Mutating a nanobody against a Clostridiaceae HIT domain-containing protein

The target, a HIT domain-containing protein from Clostridiaceae: MSDCIFCNIVSGAFASATLYENDEFKVILDRFPANEGHVLILLKQHVPNIFELDPEVGGRLFTLAVQIAQVMKKTLGLEYMNVMQNNGSVAGQTVDHFHMHLIPRYENDGIQIAYKPIDLTDAQIETMRQKISSGIK

The starting binder, a nanobody (VHH): QVQLQESGGGLVQAGGSLRLSCAASGSISSVNFMGWYRQAPGKQREFVAISMGDRKAYAGSVKGRFTISRDNAKNTVYLQMNSLEPEDTAVYYCNVYVRGKFYWGQGTQVTVSA

Backbone model:
Amino acid sequence: MSDCIFCNIVSGAFASATLYENDEFKVILDRFPANEGHVLILLKQHVPNIFELDPEVGGRLFTLAVQIAQVMKKTLGLEYMNVMQNNGSVAGQTVDHFHMHLIPRYENDGIQIAYKPIDLTDAQIETMRQKISSGIK
Amino acid sequence: QVQLQESGGGLVQAGGSLRLSCAASGSISSVNFMGWYRQAPGKQREFVAISMGDRKAYAGSVKGRFTISRDNAKNTVYLQMNSLEPEDTAVYYCNVYVRGKFYWGQGTQVTVSA
């Protein structure tokens, strides 16, 4: 038994409201939902964040997320959704086990996901563009 | 390291009440969340209640009967259990999540007789 709650959920040691499962992922309802129907997609492997995620696993994860979102649209009649994945406590990651949120949204649901833009000059933007793109091939 | 000490378990008749306590000791600068899980013999461990800041959530089977609360000055979380039923019989575990790590108590037995 792991100390990590998500490790125990994906292994089946802890009960969960499971919607779907394969050998890499487990899809459950969130116990601390932002809205009714809030879904989590958990990696079965304990990978803490996107920086340590195998890109090919990430591709299969997003394929599953698209499929689950389309099912949610049909079964719940959704028009709006957030797909979110947080990395690190400052970015809102509460549990250090990779998980993706699918959050149904409704008009006037009271959820606020917003930030205040900062002011950057054209030169600051170009400097950042060069810095990041220098690592991309 | 954080150590957790549960107390308050025991034998109670159906319809009765118990209050579980979980005191955290050791170095805690802040606690991200605290919660309660339970495990009956031969069953998966299941979520009971969680407290994160001002927000609380409960398993459907205990909602309206159980109340989680906390005393931040003492780093203690409580589970008030009212209208107990025989199916509430289990070992109750508290946990905390702090600085990226989970800590679990050893558990306290709650037995509800018919």

The site was made mostly of target loops, plus the helical Ile5. In the starting model, the binder's framework residues Tyr37, Gln44, Arg45 and Trp104 covered the target's N-terminal region, around Asp3, Ile5 and Gly12 to Ala15. The binder's Ile50, Met52, Arg55 and Ala57, all in CDR2, gathered around target Phe32, while its Phe47 lay against target Arg31. Binder Phe33 in CDR1 and Tyr97 in CDR3 met the target's Thr94 to Asp96 loop, and Phe102, also in CDR3, reached between that loop and the N-terminus. Numbering is sequential along each chain and follows no antibody scheme.

All structures and binding outcomes here are computed predictions, with no affinity measurements behind them. Every mutation was in the binder, and each step was built on and compared with the reference, meaning the best design up to that point.

Step 1. With Asn32→Asp, the binder was predicted to hold the target much less firmly. This CDR1 asparagine had made no consistent contact with the target, and the variant could not be placed reliably. The mutation adds a negative charge with almost no change of shape, but the contacts did not explain why that was so costly.

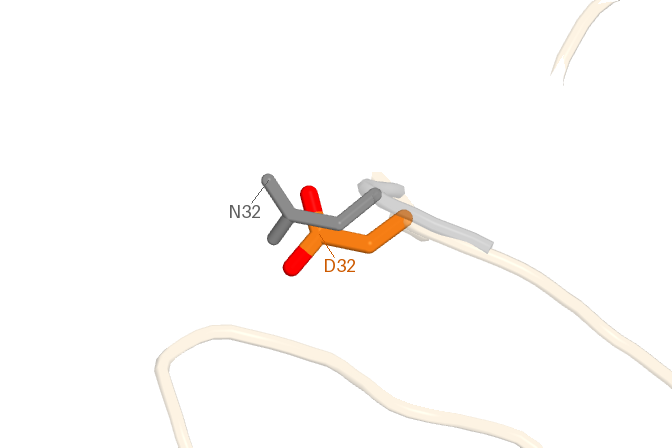
Asn32→Asp, with the old side chain in gray and the new one in orange; target residues are blue in these close-ups, though none is near enough to appear here. Only one of the repeated predictions is pictured each time, with dashes for its possible hydrogen bonds; the text counts only contacts that most of the models share.

Step 2. The Met52→Gly variant was, by prediction, an affinity-reducing change. Methionine had rested against the ring of target Phe32, and without it the model found no dependable binding mode. Glycine probably left that ring less well covered, and it may also have loosened CDR2.

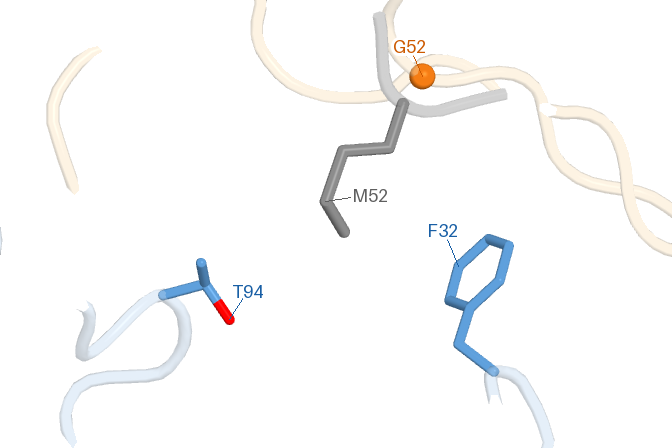
Met52→Gly, with target Phe32 and Thr94.

Step 3. The predicted consequence of Ile50→Thr was greatly weakened binding. Ile50 was another CDR2 contact for target Phe32, and the variant's placement was uncertain. Threonine keeps the β-branch but is shorter and carries a hydroxyl, so I infer that the aromatic ring needed a fuller, more hydrophobic neighbor here.

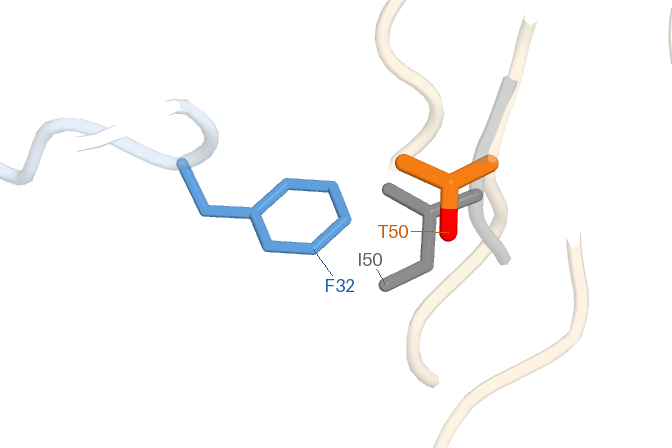
Ile50→Thr, with target Phe32.

Step 4. With Arg55→Tyr and Asn95→Ser, the modelled binder held the target far less firmly. Arg55 had lain against target Phe32, while Asn95, at the base of CDR3, had only grazed target Ile5. No trustworthy complex emerged. A rigid ring might fit poorly where a flexible chain had been, or serine might support CDR3 less well, but the effects could not be separated.

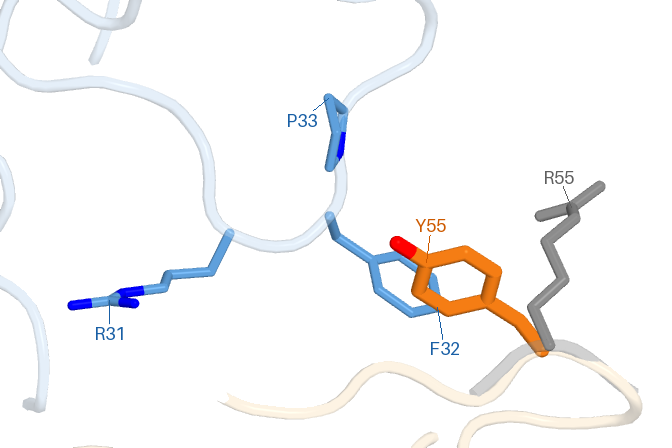
Arg55→Tyr, overlaid on the earlier design's pose, with target Arg31, Phe32 and Pro33.

Step 5. Tyr97→Arg with Gly100→Gln was computed to be a strongly affinity-reducing change. Tyr97 had contacted target Thr94 and Val95, and had hydrogen-bonded to the Thr94 backbone and to Asp96, including its backbone. Gly100 had just brushed the same aspartate. Arginine might seem a natural partner for that acid, yet the variant had no convincing position on the target. Either CDR3 mutation could have been responsible.

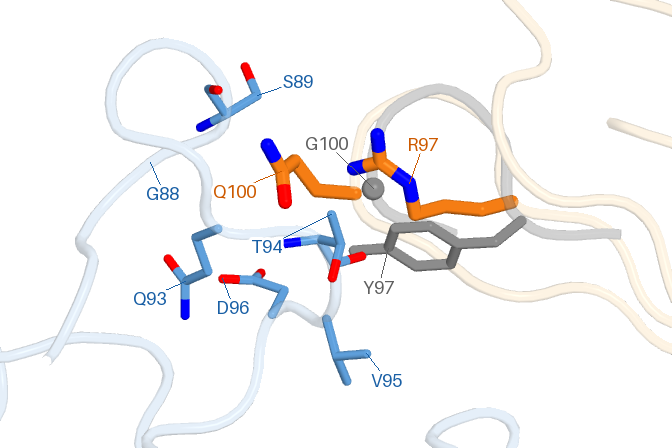
Tyr97→Arg and Gly100→Gln, with the target loop including Gln93, Thr94, Val95 and Asp96.

Step 6. Gly100→Val on its own resulted in much weaker predicted binding. The glycine's contact with target Asp96 had been marginal, but with valine the complex could no longer be modelled with confidence. Glycine permits backbone angles and close approaches that other residues do not, and this part of CDR3 plausibly depended on that freedom.

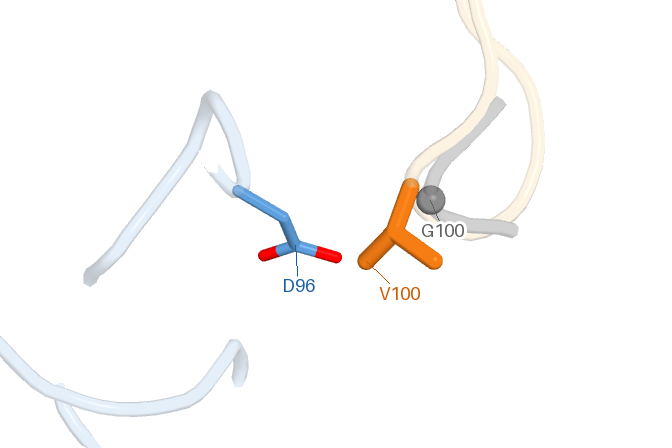
Gly100→Val, overlaid on the earlier design's pose, with target Asp96.

Step 7. With Phe102→Gly, the binder was predicted to hold the target more firmly, and this became the reference. The phenyl ring had touched target Asp3, Cys4, Ile5 and Val95, whereas glycine only skimmed Asp3. The rest of CDR3, however, found new partners. Tyr97 gave up its hydrogen bonds to target Asp96, moved against Ile5 and bonded to that residue's backbone, while Gly100 formed a main-chain hydrogen bond with the Asp96 backbone. My reading is that the ring, for all its contacts, had kept the loop from seating more closely.

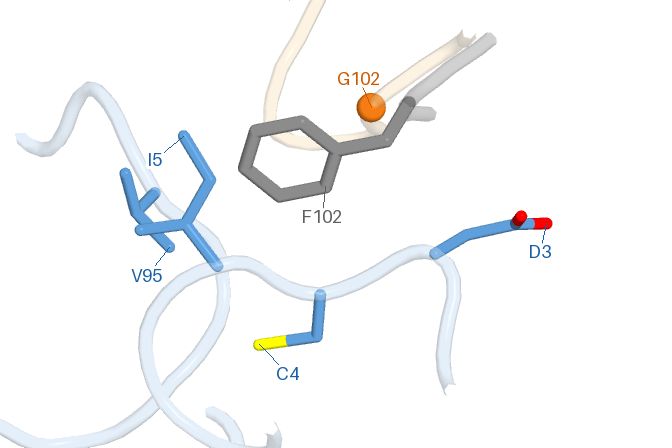
Phe102→Gly, with target Asp3, Cys4, Ile5 and Val95.

Step 8. The Tyr97→Glu variant was a sharply affinity-reducing change in the prediction. In the new reference, tyrosine lay against target Ile5 and Val95 and bonded to the Ile5 backbone. Glutamate gave no reliable complex. A carboxylate would be costly to bury beside those hydrophobic side chains, especially with the target's Asp3 and Asp96 nearby.

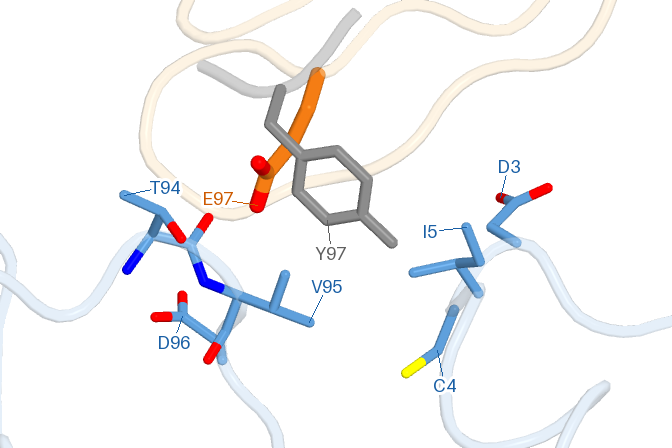
Tyr97→Glu, with target Asp3 to Ile5 and Thr94 to Asp96.

Step 9. The computed consequence of Tyr97→Leu with Gly100→Asp was severely weakened binding. The variant's pose was too uncertain to read. Leucine could suit target Ile5 and Val95, but its side chain cannot hydrogen-bond as tyrosine's had. Aspartate replaced the glycine that bonded to target Asp96, potentially bringing like charges together. Since Gly100 had already proved sensitive, this said little about leucine itself.

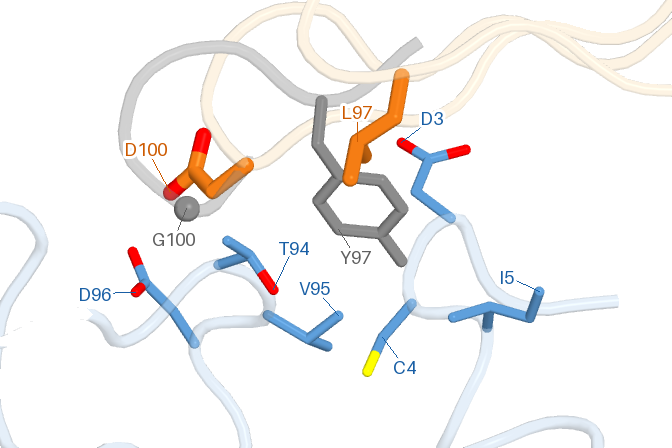
Tyr97→Leu and Gly100→Asp, with target Asp3 to Ile5 and Thr94 to Asp96.

Step 10. With Met52→Lys, the modelled binder held the target more firmly, and the reference now carried both Lys52 and Gly102. Lysine lay against target Phe32 just as methionine had, so the contacts alone did not explain the gain. Its methylene chain can cover a ring while the amino group remains solvated or interacts with the aromatic face. Taken with step 2, this suggested that a long side chain was useful here and that a positive tip was welcome.

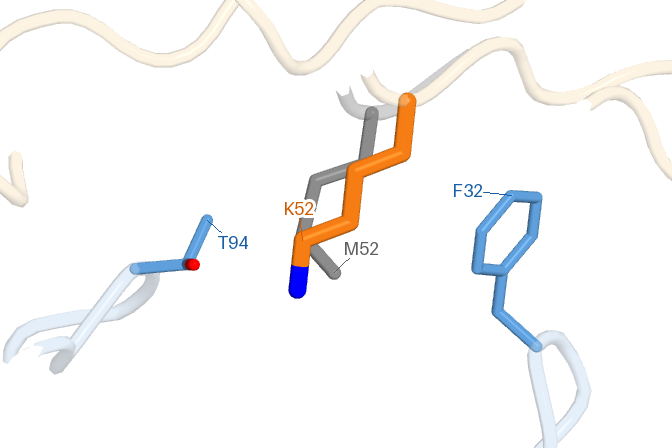
Met52→Lys, with target Phe32 and Thr94.

Step 11. Ala57→Tyr with Gly100→Tyr was predicted to be a strongly affinity-reducing change. Tyr57 kept alanine's contact with target Phe32, and Tyr100 spread over target Ser89, Thr94 and Asp96, but the main-chain bond from position 100 to Asp96 disappeared. Binder Phe47 shifted from target Arg31 to Phe32, Lys52 lost target Phe32, and binder Phe33 lost target Thr94. The added rings seem to have displaced useful contacts, although neither could be blamed alone.

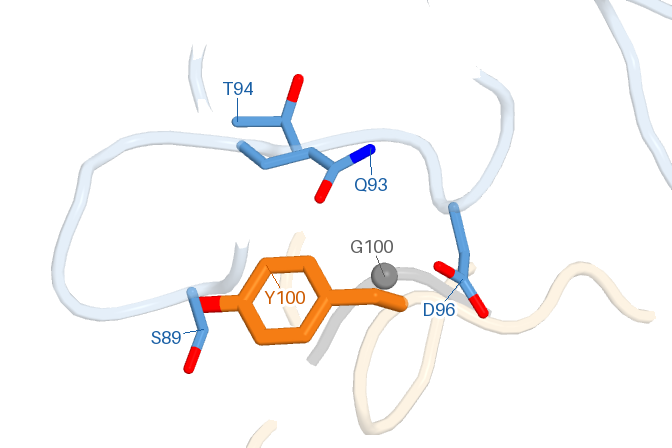
Gly100→Tyr, with target Ser89, Gln93, Thr94 and Asp96.

Step 12. Gly100→Asn with Gly102→Arg led to far weaker predicted binding. These glycines had provided the backbone bond to target Asp96 and a light touch on target Asp3, and the variant could not be positioned with any assurance. Both new side chains could in principle bond to an aspartate, but CDR3 may have lacked room for one or both.

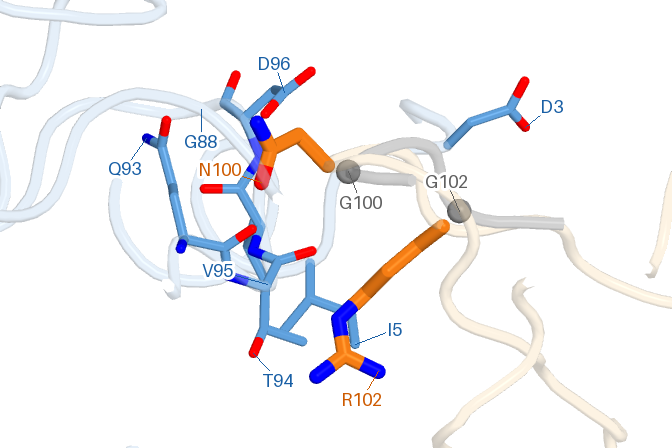
Gly100→Asn and Gly102→Arg, overlaid on the earlier design's pose, with target Asp3, Ile5 and Gln93 to Asp96.

Step 13. With Gly102→Gln, the binder was expected to hold the target much less firmly. Where glycine had scarcely met target Asp3, glutamine contacted Asp3, Cys4 and Ile5, much as the original phenylalanine had. Meanwhile binder Trp104 lost its contact with Ile5. A side chain at 102 appeared to compete with its neighbors for the same small patch of target.

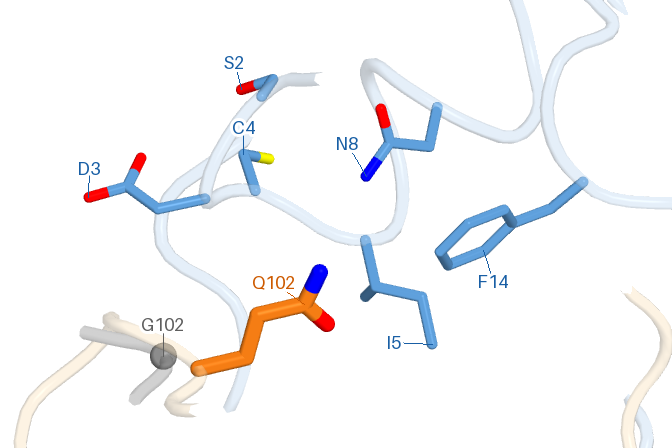
Gly102→Gln, with target Ser2 to Ile5, Asn8 and Phe14.

Step 14. Asn32→Asp with Tyr97→Gln was, by prediction, an affinity-enhancing change, and both mutations entered the reference. Asp32 touched target Thr94, where asparagine had had no stable partner. Gln97 stayed against target Ile5, gave up tyrosine's packing with Thr94 and Val95, and hydrogen-bonded to the backbone of Thr94 instead of Ile5. Target Ile5 also gained binder Phe33 as a neighbor and lost Tyr37. A slimmer, neutral residue able to donate a hydrogen bond may have let CDR1 approach more closely. Asp32 alone had fared badly in the starting design, so its effect seemed to depend on context, and Gln97 was never tested alone. The credit belongs to the pair.

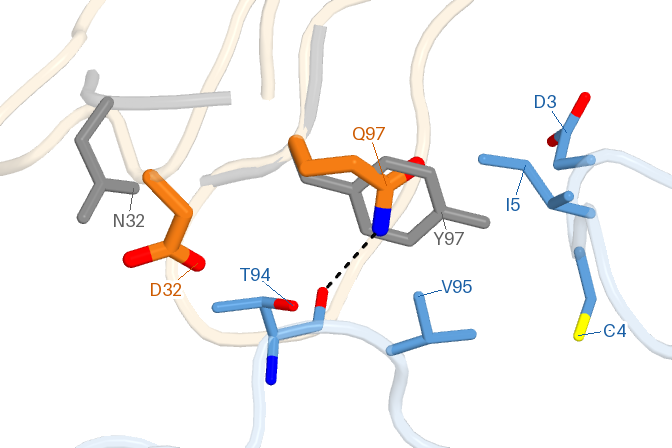
Tyr97→Gln and Asn32→Asp, with target Asp3, Cys4, Ile5, Thr94 and Val95.

Step 15. The modelled consequence of Gly102→Leu was greatly weakened binding. Leucine settled against target Asp3 and Ile5, and binder Lys52 gained packing and a hydrogen bond with target Thr94. However, Gln97 lost target Ile5, Gly100 lost its bond to the Asp96 backbone, and Trp104 lost its bond to the Asp3 backbone. With aromatic, polar and aliphatic residues all faring worse than glycine, bulk was the likeliest problem at 102.

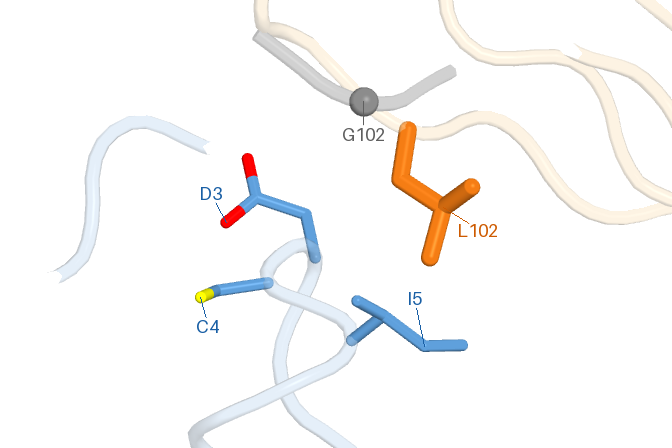
Gly102→Leu, with target Asp3, Cys4 and Ile5.

Step 16. With Arg55→Lys, the binder was predicted to hold the target about as firmly, and the reference stayed as it was. Lysine took over arginine's contact with target Phe32. Both are long, flexible and positively charged, and the guanidinium group apparently offered nothing special here.

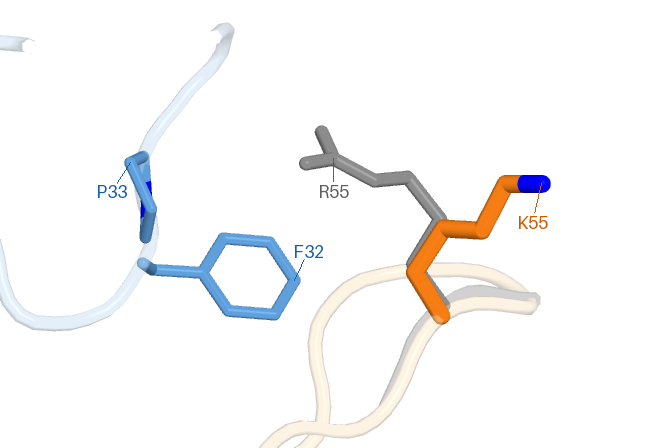
Arg55→Lys, with target Phe32 and Pro33.

Step 17. Lys52→Arg with Arg55→Gly was computed to be a roughly affinity-neutral change and was not carried forward. Arg52 maintained the contact with target Phe32, while Gly55 retained only a trace of one. Position 55 may contribute little, or the larger residue at 52 may have made up for its loss.

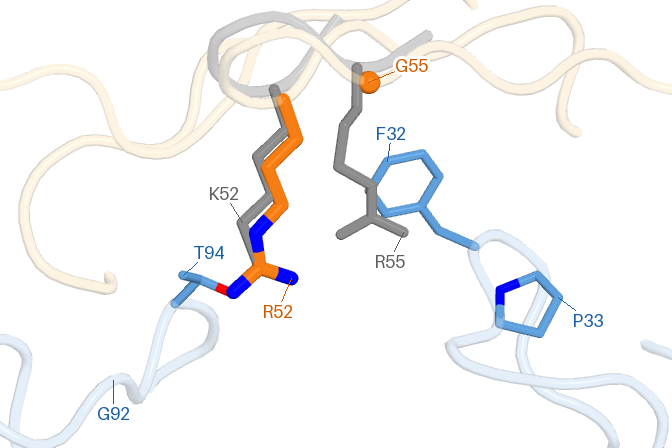
Lys52→Arg and Arg55→Gly, with target Phe32, Pro33, Gly92 and Thr94.

The best design overall was the reference from step 14, carrying Asn32→Asp, Met52→Lys, Tyr97→Gln and Phe102→Gly. It was predicted to bind far better than the starting nanobody, with a confidently modelled interface.

Its sequence: QVQLQESGGGLVQAGGSLRLSCAASGSISSVDFMGWYRQAPGKQREFVAISKGDRKAYAGSVKGRFTISRDNAKNTVYLQMNSLEPEDTAVYYCNVQVRGKGYWGQGTQVTVSA

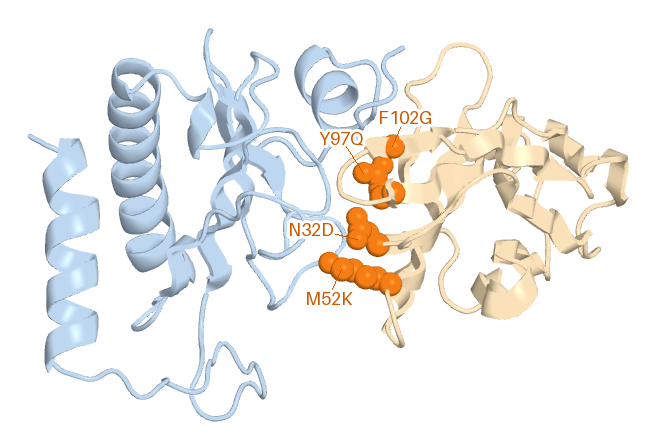
The final complex, with the target in pale blue, the binder in pale orange and the side chains that differ from the start as orange spheres.

For this target, the predictions favor a binder that covers its exposed hydrophobic side chains while getting close enough to bond to its backbone. Around target Phe32, they favor isoleucine over threonine at binder position 50 and a long, positively charged residue at 52, with glycine at 52 best avoided. Position 55 looks more tolerant, and nothing argued for enlarging Ala57.

The modelled interface also rests on binder residues that were never varied. Phe33 covers target Ile5, Thr94 and Val95, Phe47 meets Arg31, and Arg99 touches Ser89. Tyr37, Gln44, Arg45 and Trp104 surround target Phe14, with Gln44 and Arg45 bonding to the backbone of the target's Gly12 to Ala15 stretch and Trp104 to that of Asp3.

In CDR3, the predictions favor glycine at both 100 and 102, with the binder's main chain bonding to target Asp96. At 97 they favor a neutral hydrogen-bond donor that can lie against target Ile5, the best combination being Gln97 with Asp32. They argue against a negative charge at 97, against Asp32 on its own in the starting design, and above all against filling positions 100 and 102, where extra side-chain contacts repeatedly came with weaker predicted binding.